# Fitting a nanobody to a bacterial peptidase domain

A site that mixes greasy side chains with exposed backbone and scattered charges poses a chemical problem: a binder must cover the nonpolar surface without burying polar groups unpaired. Here the site belonged to a bacterial peptidase S24/S26A/S26B/S26C domain-containing protein, and the binder was a nanobody. All structures were modeled, so every effect on binding is a prediction, not a measurement.

Target sequence: MGDEHAYALEISGDSMQPLYREGDIVIVSPAAMPRRGDRVVVKTRDGEVLAKELVRMTPRTVDLRSLNPEYEDRQIPAAEVLWVARIIWATQ

Starting nanobody: QVQLQESGGGLVQAGGSLRLSCAASRSIGNIIYVNWYRQPPGMQRELVATIWQGGDTLYADSVKGRFTISRDRARNTVYLQMNSLKPEDTGVYYCNAILFGPPSLSAYEYWGQGTQVTVSS

In silico complex, binder last:
């Protein structure tokens, strides 16, 4: 169906806690559109990086659920999203 | 550097068709996805369609069934086929590409210059 390139991301800072800590490595596969229920990394145009569960992706918004109930769910306007990519592996 | 060149815009009567092209300046196998945006007169830019590297697509509700985004990998070109055009489709259409590359896993964003589409009633 196309190239299935995988890319390694090293987590910096605490924006992806509690799921991933600074220094963790996640592997993303951005070639296919993520589906509801996938764990995803979202990069915003202002530089924020989030790891959350994808609830819904539409041309208007990307809706994200936190995997830890102590953290907020997010709804991000699509215009503010630089990219979304599915997580396929992560270090512990 | 990657440059994106839109073409295919113009003046068309309502009900007509246009095909926009977004050509990349060189072969880039690491493009993750390509978006088409449009900016209607006096309004904010809005996402029209997206195609992922793997071929999945996403469309705005206002264009579903009328517009089709596609990719020709051999020509490094993404197309937007626009059928059954309406005056509301008038605007400047921009292509936008996201790719990963060095250093590390950097994400790069590229925009074309825009091409005008005008649909007369």
């Amino acid at each position: 169906m196309g190239d299935e390139h995988a890319y390694a991301l090293e987590i910096s800072g605490d924006s992806m806690q509690p799921l991933y800590r600074e220094g963790d490595i996640v592997i993303v596969s951005p070639a296919a559109m993520p589906r509801r229920g996938d764990r995803v990394v979202v990069k915003t145009r202002d530089g924020e990086v989030l790891a959350k569960e994808l609830v819904r992706m539409t041309p208007r918004t990307v809706d994200l659920r936190s995997l830890n109930p102590e953290y907020e769910d997010r709804q991000i306007p699509a215009a503010e999203v630089l990219w979304v990519a599915r997580i396929i592996w992560a270090t512990q | 550097q990657v440059q994106l060149q839109e073409s295919g815009g113009g003046l068309v009567q309502a009900g007509g068709s246009l095909r926009l092209s977004c050509a990349a300046s060189r072969s880039i196998g690491n493009i993750i996805y390509v978006n088409w945006y449009r900016q209607p007169p006096g309004m904010q830019r809005e996402l029209v369609a997206t195609i992922w590297q793997g071929g999945d697509t996403l469309y705005a509700d206002s264009v579903k069934g009328r517009f089709t985004i596609s990719r020709d990998r051999a020509r490094n070109t993404v197309y937007l086929q626009m059928n059954s055009l309406k005056p509301e489709d008038t605007g400047v259409y921009y292509c936008n590409a996201i790719l990963f590359g060095p250093p590390s896993l950097s994400a790069y964003e590229y925009w074309g210059q825009g091409t005008q589409v005008t649909v007369s009633s």

Numbering is sequential along each chain, not by an antibody scheme, and residues are the binder's unless labeled as the target's. In the starting design, the first running best, the CDR2 loop lay against target loops around Ala31 and Pro59, while CDR3 met target strands bearing Tyr7, Leu9, Leu82 and Trp83.

## Round 1: p.Ile98Val, p.Phe100Val

The two valine swaps badly underperformed the start in silico. In CDR3, Ile98 had rested on target Trp83, and Phe100 on target Tyr7, Pro30 and Trp83. No reliable pose emerged, perhaps because the smaller side chains left this hydrophobic patch underfilled.

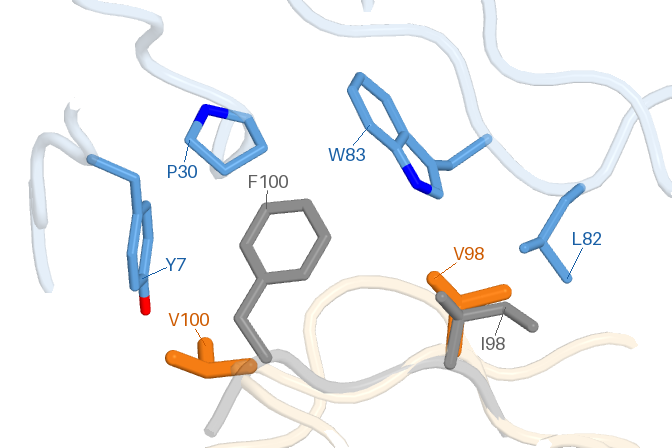
p.Phe100Val and p.Ile98Val overlaid on the earlier pose, with old side chains gray, new ones orange, and target Tyr7, Pro30, Leu82 and Trp83 blue. Here and below, any dashes link polar atoms that lie close in one sampled model; a bond that most other predictions lack is treated as absent in the text.

## Round 2: p.Leu58Tyr, p.Leu105Lys

In silico, this pair underperformed by a wide margin. Leu58 in CDR2 had touched target Thr58 and Pro59, and Leu105 in CDR3 target Tyr7 and Leu9. The variant could not be placed confidently; either added bulk or charge on nonpolar surface might be responsible.

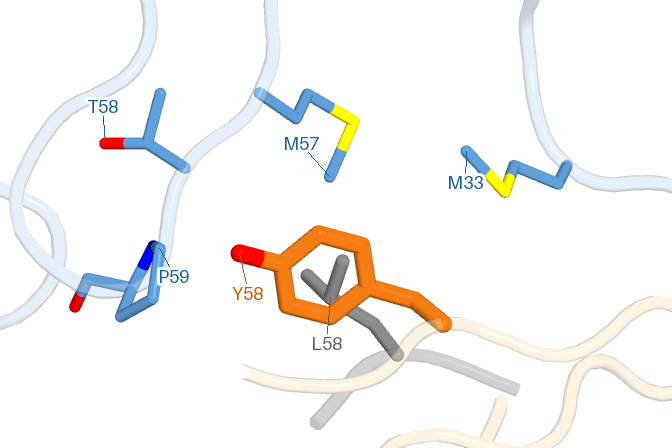
p.Leu58Tyr beside target Met33, Met57, Thr58 and Pro59.

## Round 3: p.Gly29Ser, p.Asp56Trp, p.Leu105Val, p.Glu109Val

These four swaps greatly underperformed in silico, leaving the pose uncertain. They removed Asp56's hydrogen bond to the target Met33 backbone and Glu109's salt bridge to target Arg45, shortened Leu105 and enlarged the peripheral Gly29. The lost polar partners were plausible causes, though none was isolated.

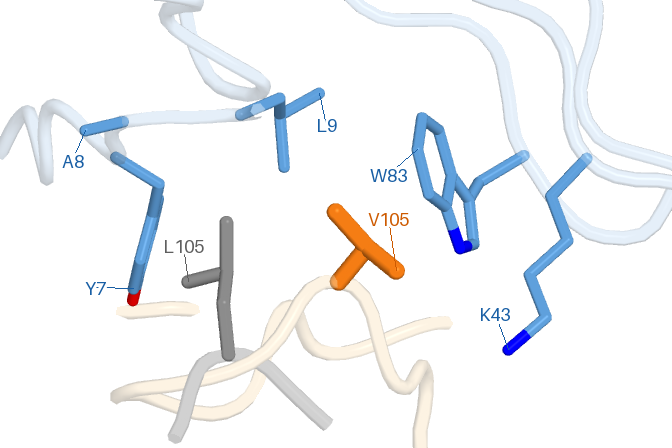
p.Leu105Val near target Tyr7, Leu9 and Trp83.

## Round 4: p.Ile32Asp, p.Leu105Met

The variant underperformed the start severely in silico and had no dependable pose. Ile32 in CDR1 had leaned on target Pro30, whose ring offers a carboxylate no partner. Methionine kept position 105 nonpolar, but its effect could not be separated.

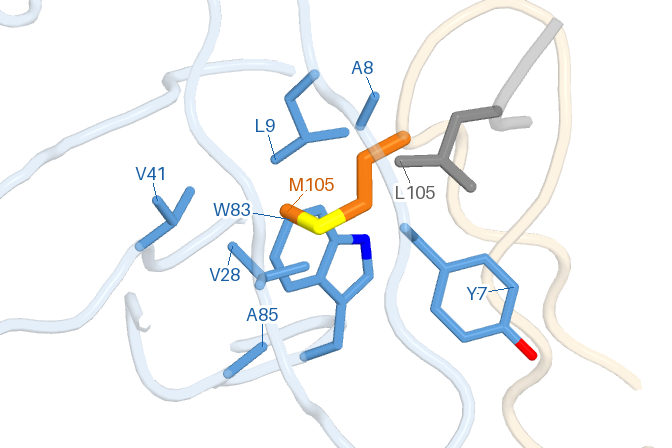
p.Leu105Met overlaid on the earlier pose, near target Tyr7, Leu9 and Trp83.

## Round 5: p.Asn30Leu, p.Leu58Gln

Together, these swaps underperformed heavily in silico. Asn30 in CDR1 had only grazed target Tyr7, whereas Leu58 had covered target Thr58 and Pro59. A polar amide may suit that patch poorly, although no trustworthy pose was available to check.

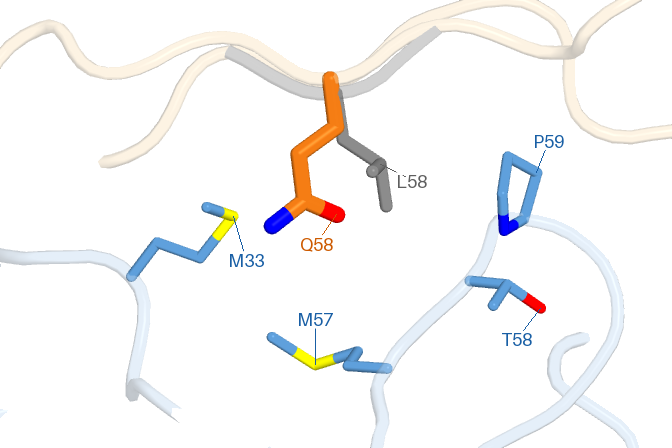
p.Leu58Gln overlaid on the earlier pose, beside target Thr58 and Pro59.

## Round 6: p.Gln53Gly, p.Leu105Phe

This combination underperformed the start in silico. Glycine gave up most of Gln53's contact with target Ala31, while Phe105 met target Tyr7 and Leu9 as leucine had. Arg73 gained a salt bridge to target Asp3, so the contacts did not clearly explain the decline.

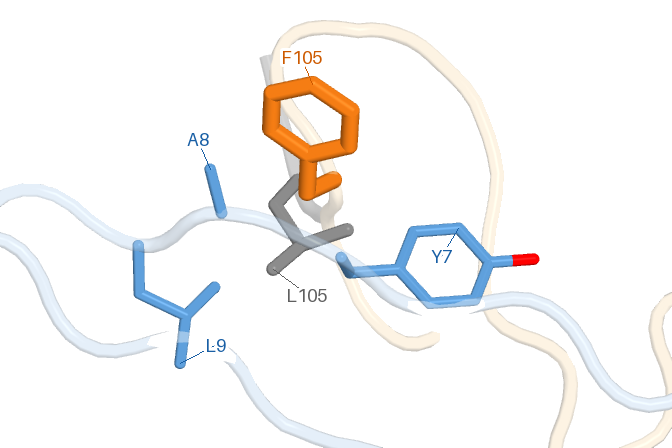
p.Leu105Phe with target Tyr7, Ala8 and Leu9.

## Round 7: p.Leu58Tyr, p.Phe100Glu

The tyrosine and glutamate swaps underperformed sharply in silico, with no credible pose. Glutamate put charge where Phe100 had covered target Tyr7, Pro30 and Trp83, probably a costly place to shed water. Tyrosine near target Pro59 may also have contributed.

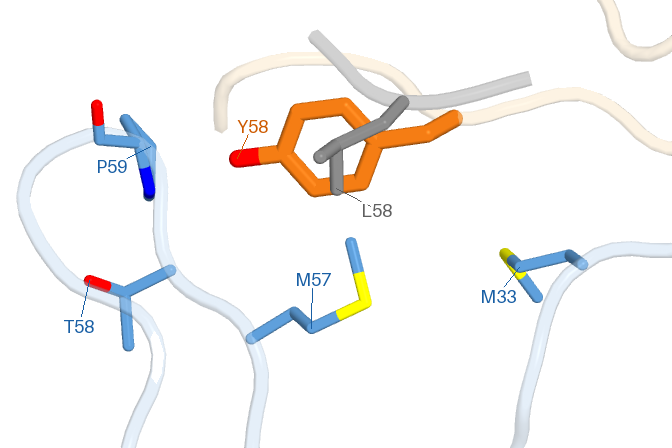
p.Leu58Tyr near target Met57, Thr58 and Pro59.

## Round 8: p.Gln53Gly, p.Pro103Arg

This combination outperformed the start in silico and became the running best. Gly53 in CDR2 merely brushed target Asp3 and Ala31, and position 103 in CDR3 made no lasting contact before or after. Arg71 gained a salt bridge to target Asp3, Ile98 moved from target Trp83 to Leu82, Tyr33 left target Trp83, and Asp56 lost its hydrogen bond. Since Gly53 also appeared in round 6, its value was unclear; an indirect loop rearrangement may have helped.

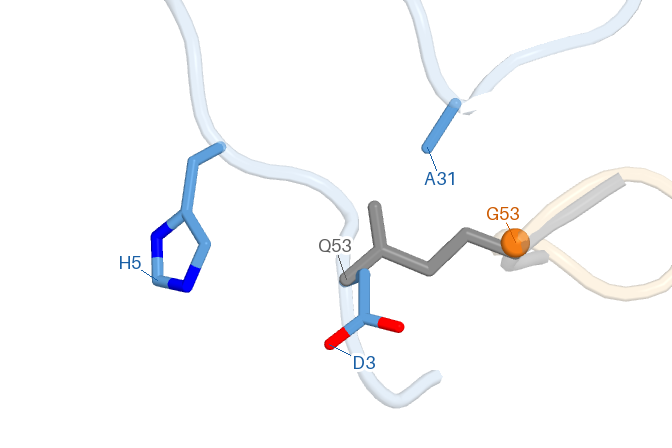
p.Gln53Gly beside target Asp3, His5 and Ala31.

## Round 9: p.Ile31Val, p.Leu58Met, p.Ser104Thr, p.Leu105Phe

In silico, these swaps roughly matched the running best and were not kept. Leu105 by now lay against target Leu9, Val49 and Trp83, and phenylalanine added target Val41. Met58 added target Met33 and Met57, Thr104 settled on target Leu9, and Val31 lost a faint contact. Losing Arg71's salt bridge may have offset the broader packing.

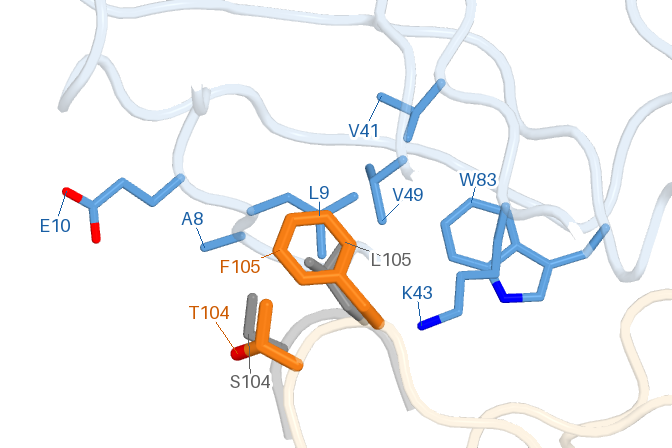
p.Leu105Phe and p.Ser104Thr among target Leu9, Val41, Val49 and Trp83.

## Round 10: p.Tyr33Phe, p.Ile98Leu

These conservative swaps underperformed the running best drastically in silico. Phenylalanine lacked the hydroxyl through which Tyr33 had bonded to the target Leu82 backbone, and leucine changed the branching against that same residue. With the pose unresolved, an unpartnered backbone group or a poor steric fit remained guesses.

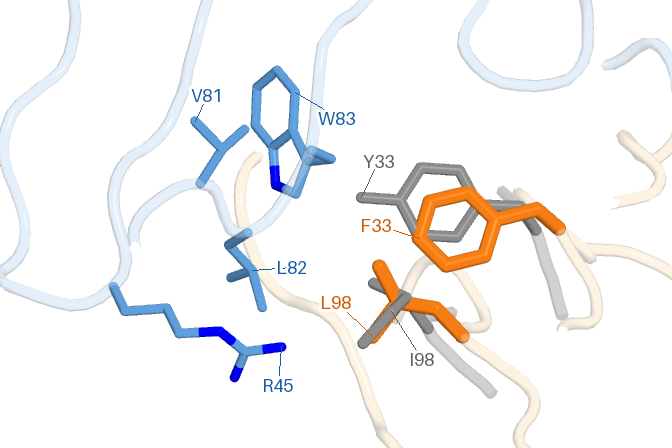
p.Tyr33Phe and p.Ile98Leu near target Arg45, Leu82 and Trp83.

## Round 11: p.Tyr59Leu, p.Phe100Asn

The pair underperformed in silico. Position 59 in CDR2 skimmed target Pro59 either way. Asn100 hydrogen-bonded to target Tyr7 but no longer reached target Pro30 or Trp83, and Ala107 left target Leu82. One polar bond apparently could not replace the ring's coverage.

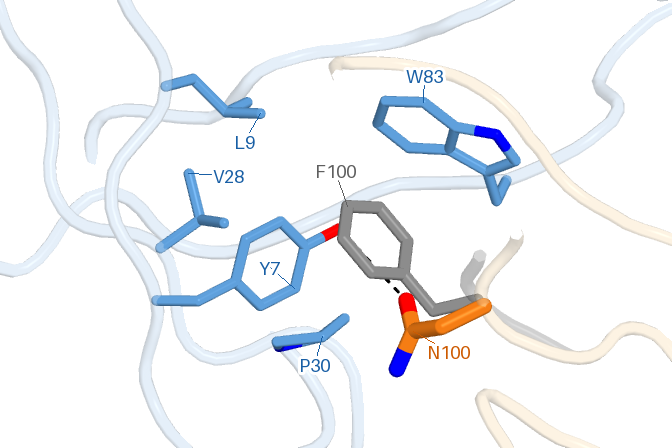
p.Phe100Asn with target Tyr7, Pro30 and Trp83.

## Round 12: p.Ile28Leu, p.Leu58Met, p.Leu105Phe, p.Ser106Asp

The set outperformed the running best in silico, and all four swaps were carried forward. Phe105 extended leucine's hydrophobic contacts to target Met16 and Val41. Where serine had grazed target Trp83, Asp106 formed a salt bridge with target Lys43. Met58 kept leucine's partners, Leu28 made no stable contact, and CDR2 gained hydrogen bonds to the target backbone at Ala31 and Met33. Met58 and Phe105 had also featured in round 9's tie, so the new charge pair may have mattered.

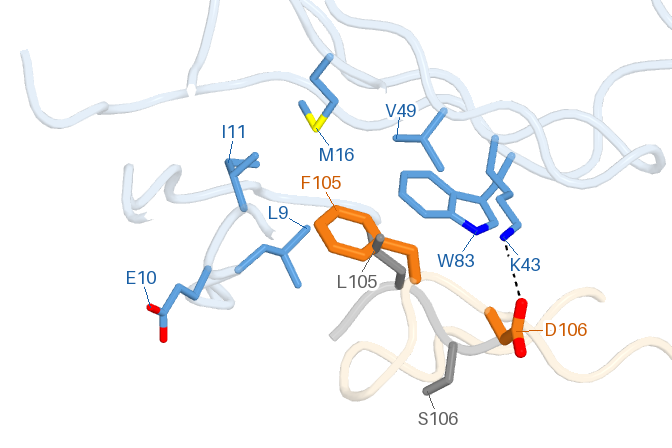
p.Leu105Phe and p.Ser106Asp among target Leu9, Met16, Lys43 and Trp83.

## Round 13: p.Pro102Leu, p.Ala107Lys

In silico, these CDR3 swaps underperformed the new running best. Position 102 shifted from target Tyr7 to Leu9, while Phe105 lost target Leu9 and Val41, suggesting competition for space. The long, charged Lys107 gave up alanine's contact with target Leu82.

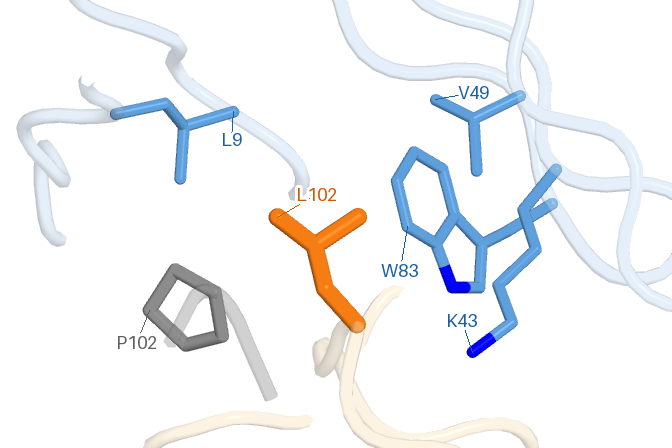
p.Pro102Leu near target Leu9, Val49 and Trp83, with the old binder overlaid on the new pose.

## Round 14: p.Ile32Val, p.Phe100Lys, p.Asp106Ser, p.Glu109Tyr

By a large margin, this variant underperformed in silico, and its placement was unreliable. It removed the acidic partners of target Lys43 and Arg45, trimmed Ile32 beside target Pro30 and Trp83, and put charge in Phe100's hydrophobic seat. Any of these could have hurt.

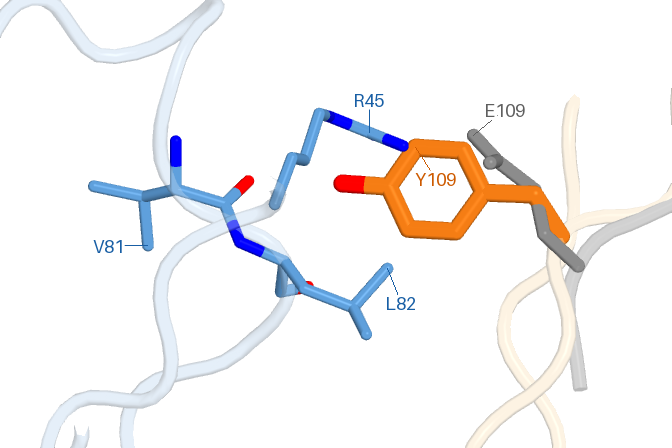
p.Glu109Tyr overlaid on the earlier pose, beside target Arg45, Val81 and Leu82.

## Round 15: p.Ile31Leu, p.Tyr33Asn

These CDR1 swaps outperformed the running best in silico and were kept. Leu31 touched target Ala31 as lightly as isoleucine had. Asn33 lost tyrosine's hydrogen bond to target Leu82, and Asp56 lost its own to target Met33. The contacts did not explain the gain, but they suggested that round 10 involved more than a missing hydrogen bond.

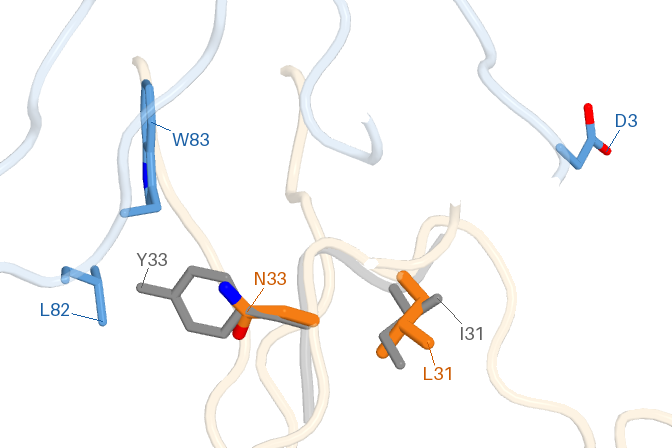
p.Tyr33Asn and p.Ile31Leu with target Asp3, Leu82 and Trp83.

## Round 16: p.Leu31Ile, p.Gly53Leu, p.Thr57Ser, p.Pro102Glu

The four swaps underperformed the running best in silico. Leu53 settled against target Ala31 and Glu102 against target Tyr7, while Ile31 and Ser57 contributed little contact. Phe100 gained target Val28, but Phe105 lost a backbone hydrogen bond with target Lys43. That loss, or charge beside the hydrophobic patch, may have outweighed the added packing.

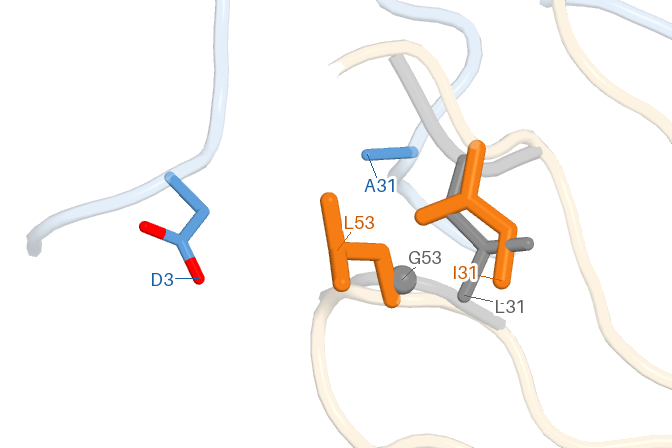
p.Gly53Leu and p.Leu31Ile near target Asp3 and Ala31.

## What this target wants

The round 15 design was the overall best and far outperformed the start in silico, with a confidently predicted interface. It carried p.Ile28Leu, p.Ile31Leu, p.Tyr33Asn, p.Gln53Gly, p.Leu58Met, p.Pro103Arg, p.Leu105Phe and p.Ser106Asp.

Final nanobody: QVQLQESGGGLVQAGGSLRLSCAASRSLGNLINVNWYRQPPGMQRELVATIWGGGDTMYADSVKGRFTISRDRARNTVYLQMNSLKPEDTGVYYCNAILFGPRSFDAYEYWGQGTQVTVSS

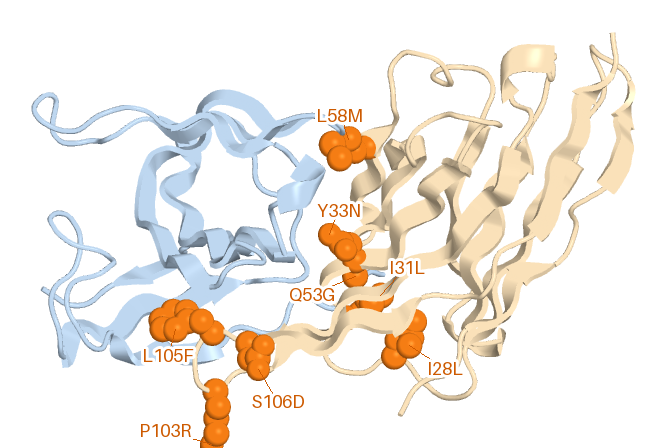
The final complex, with the target pale blue, the binder pale orange and side chains that differ from the start as orange spheres.

The predictions favored an aromatic CDR3 core: Phe100 over target Tyr7, Leu9, Pro30 and Trp83, supported by nonpolar Ile32 and small Ala107. Phe105 covered target Leu9, Met16, Val41, Val49 and Trp83, although it accompanied a gain in only one combination. In CDR2, Trp52 spanned target Ala31 to Pro34 and Gly54 bonded to the target backbone, but neither was varied. Leucine or methionine suited position 58. Acidic side chains fitted the basic rim, with Glu109 pairing with target Arg45; Asp106's bridge to target Lys43 was not evident in the final model.

The predictions disfavored variants with small, polar or charged residues at 100, charge at 32, 105 or 107, tyrosine or glutamine at 58, or no acid at 109. Because swaps always came in groups, these preferences remain inferences, and extra contacts alone did not guarantee stronger predicted binding.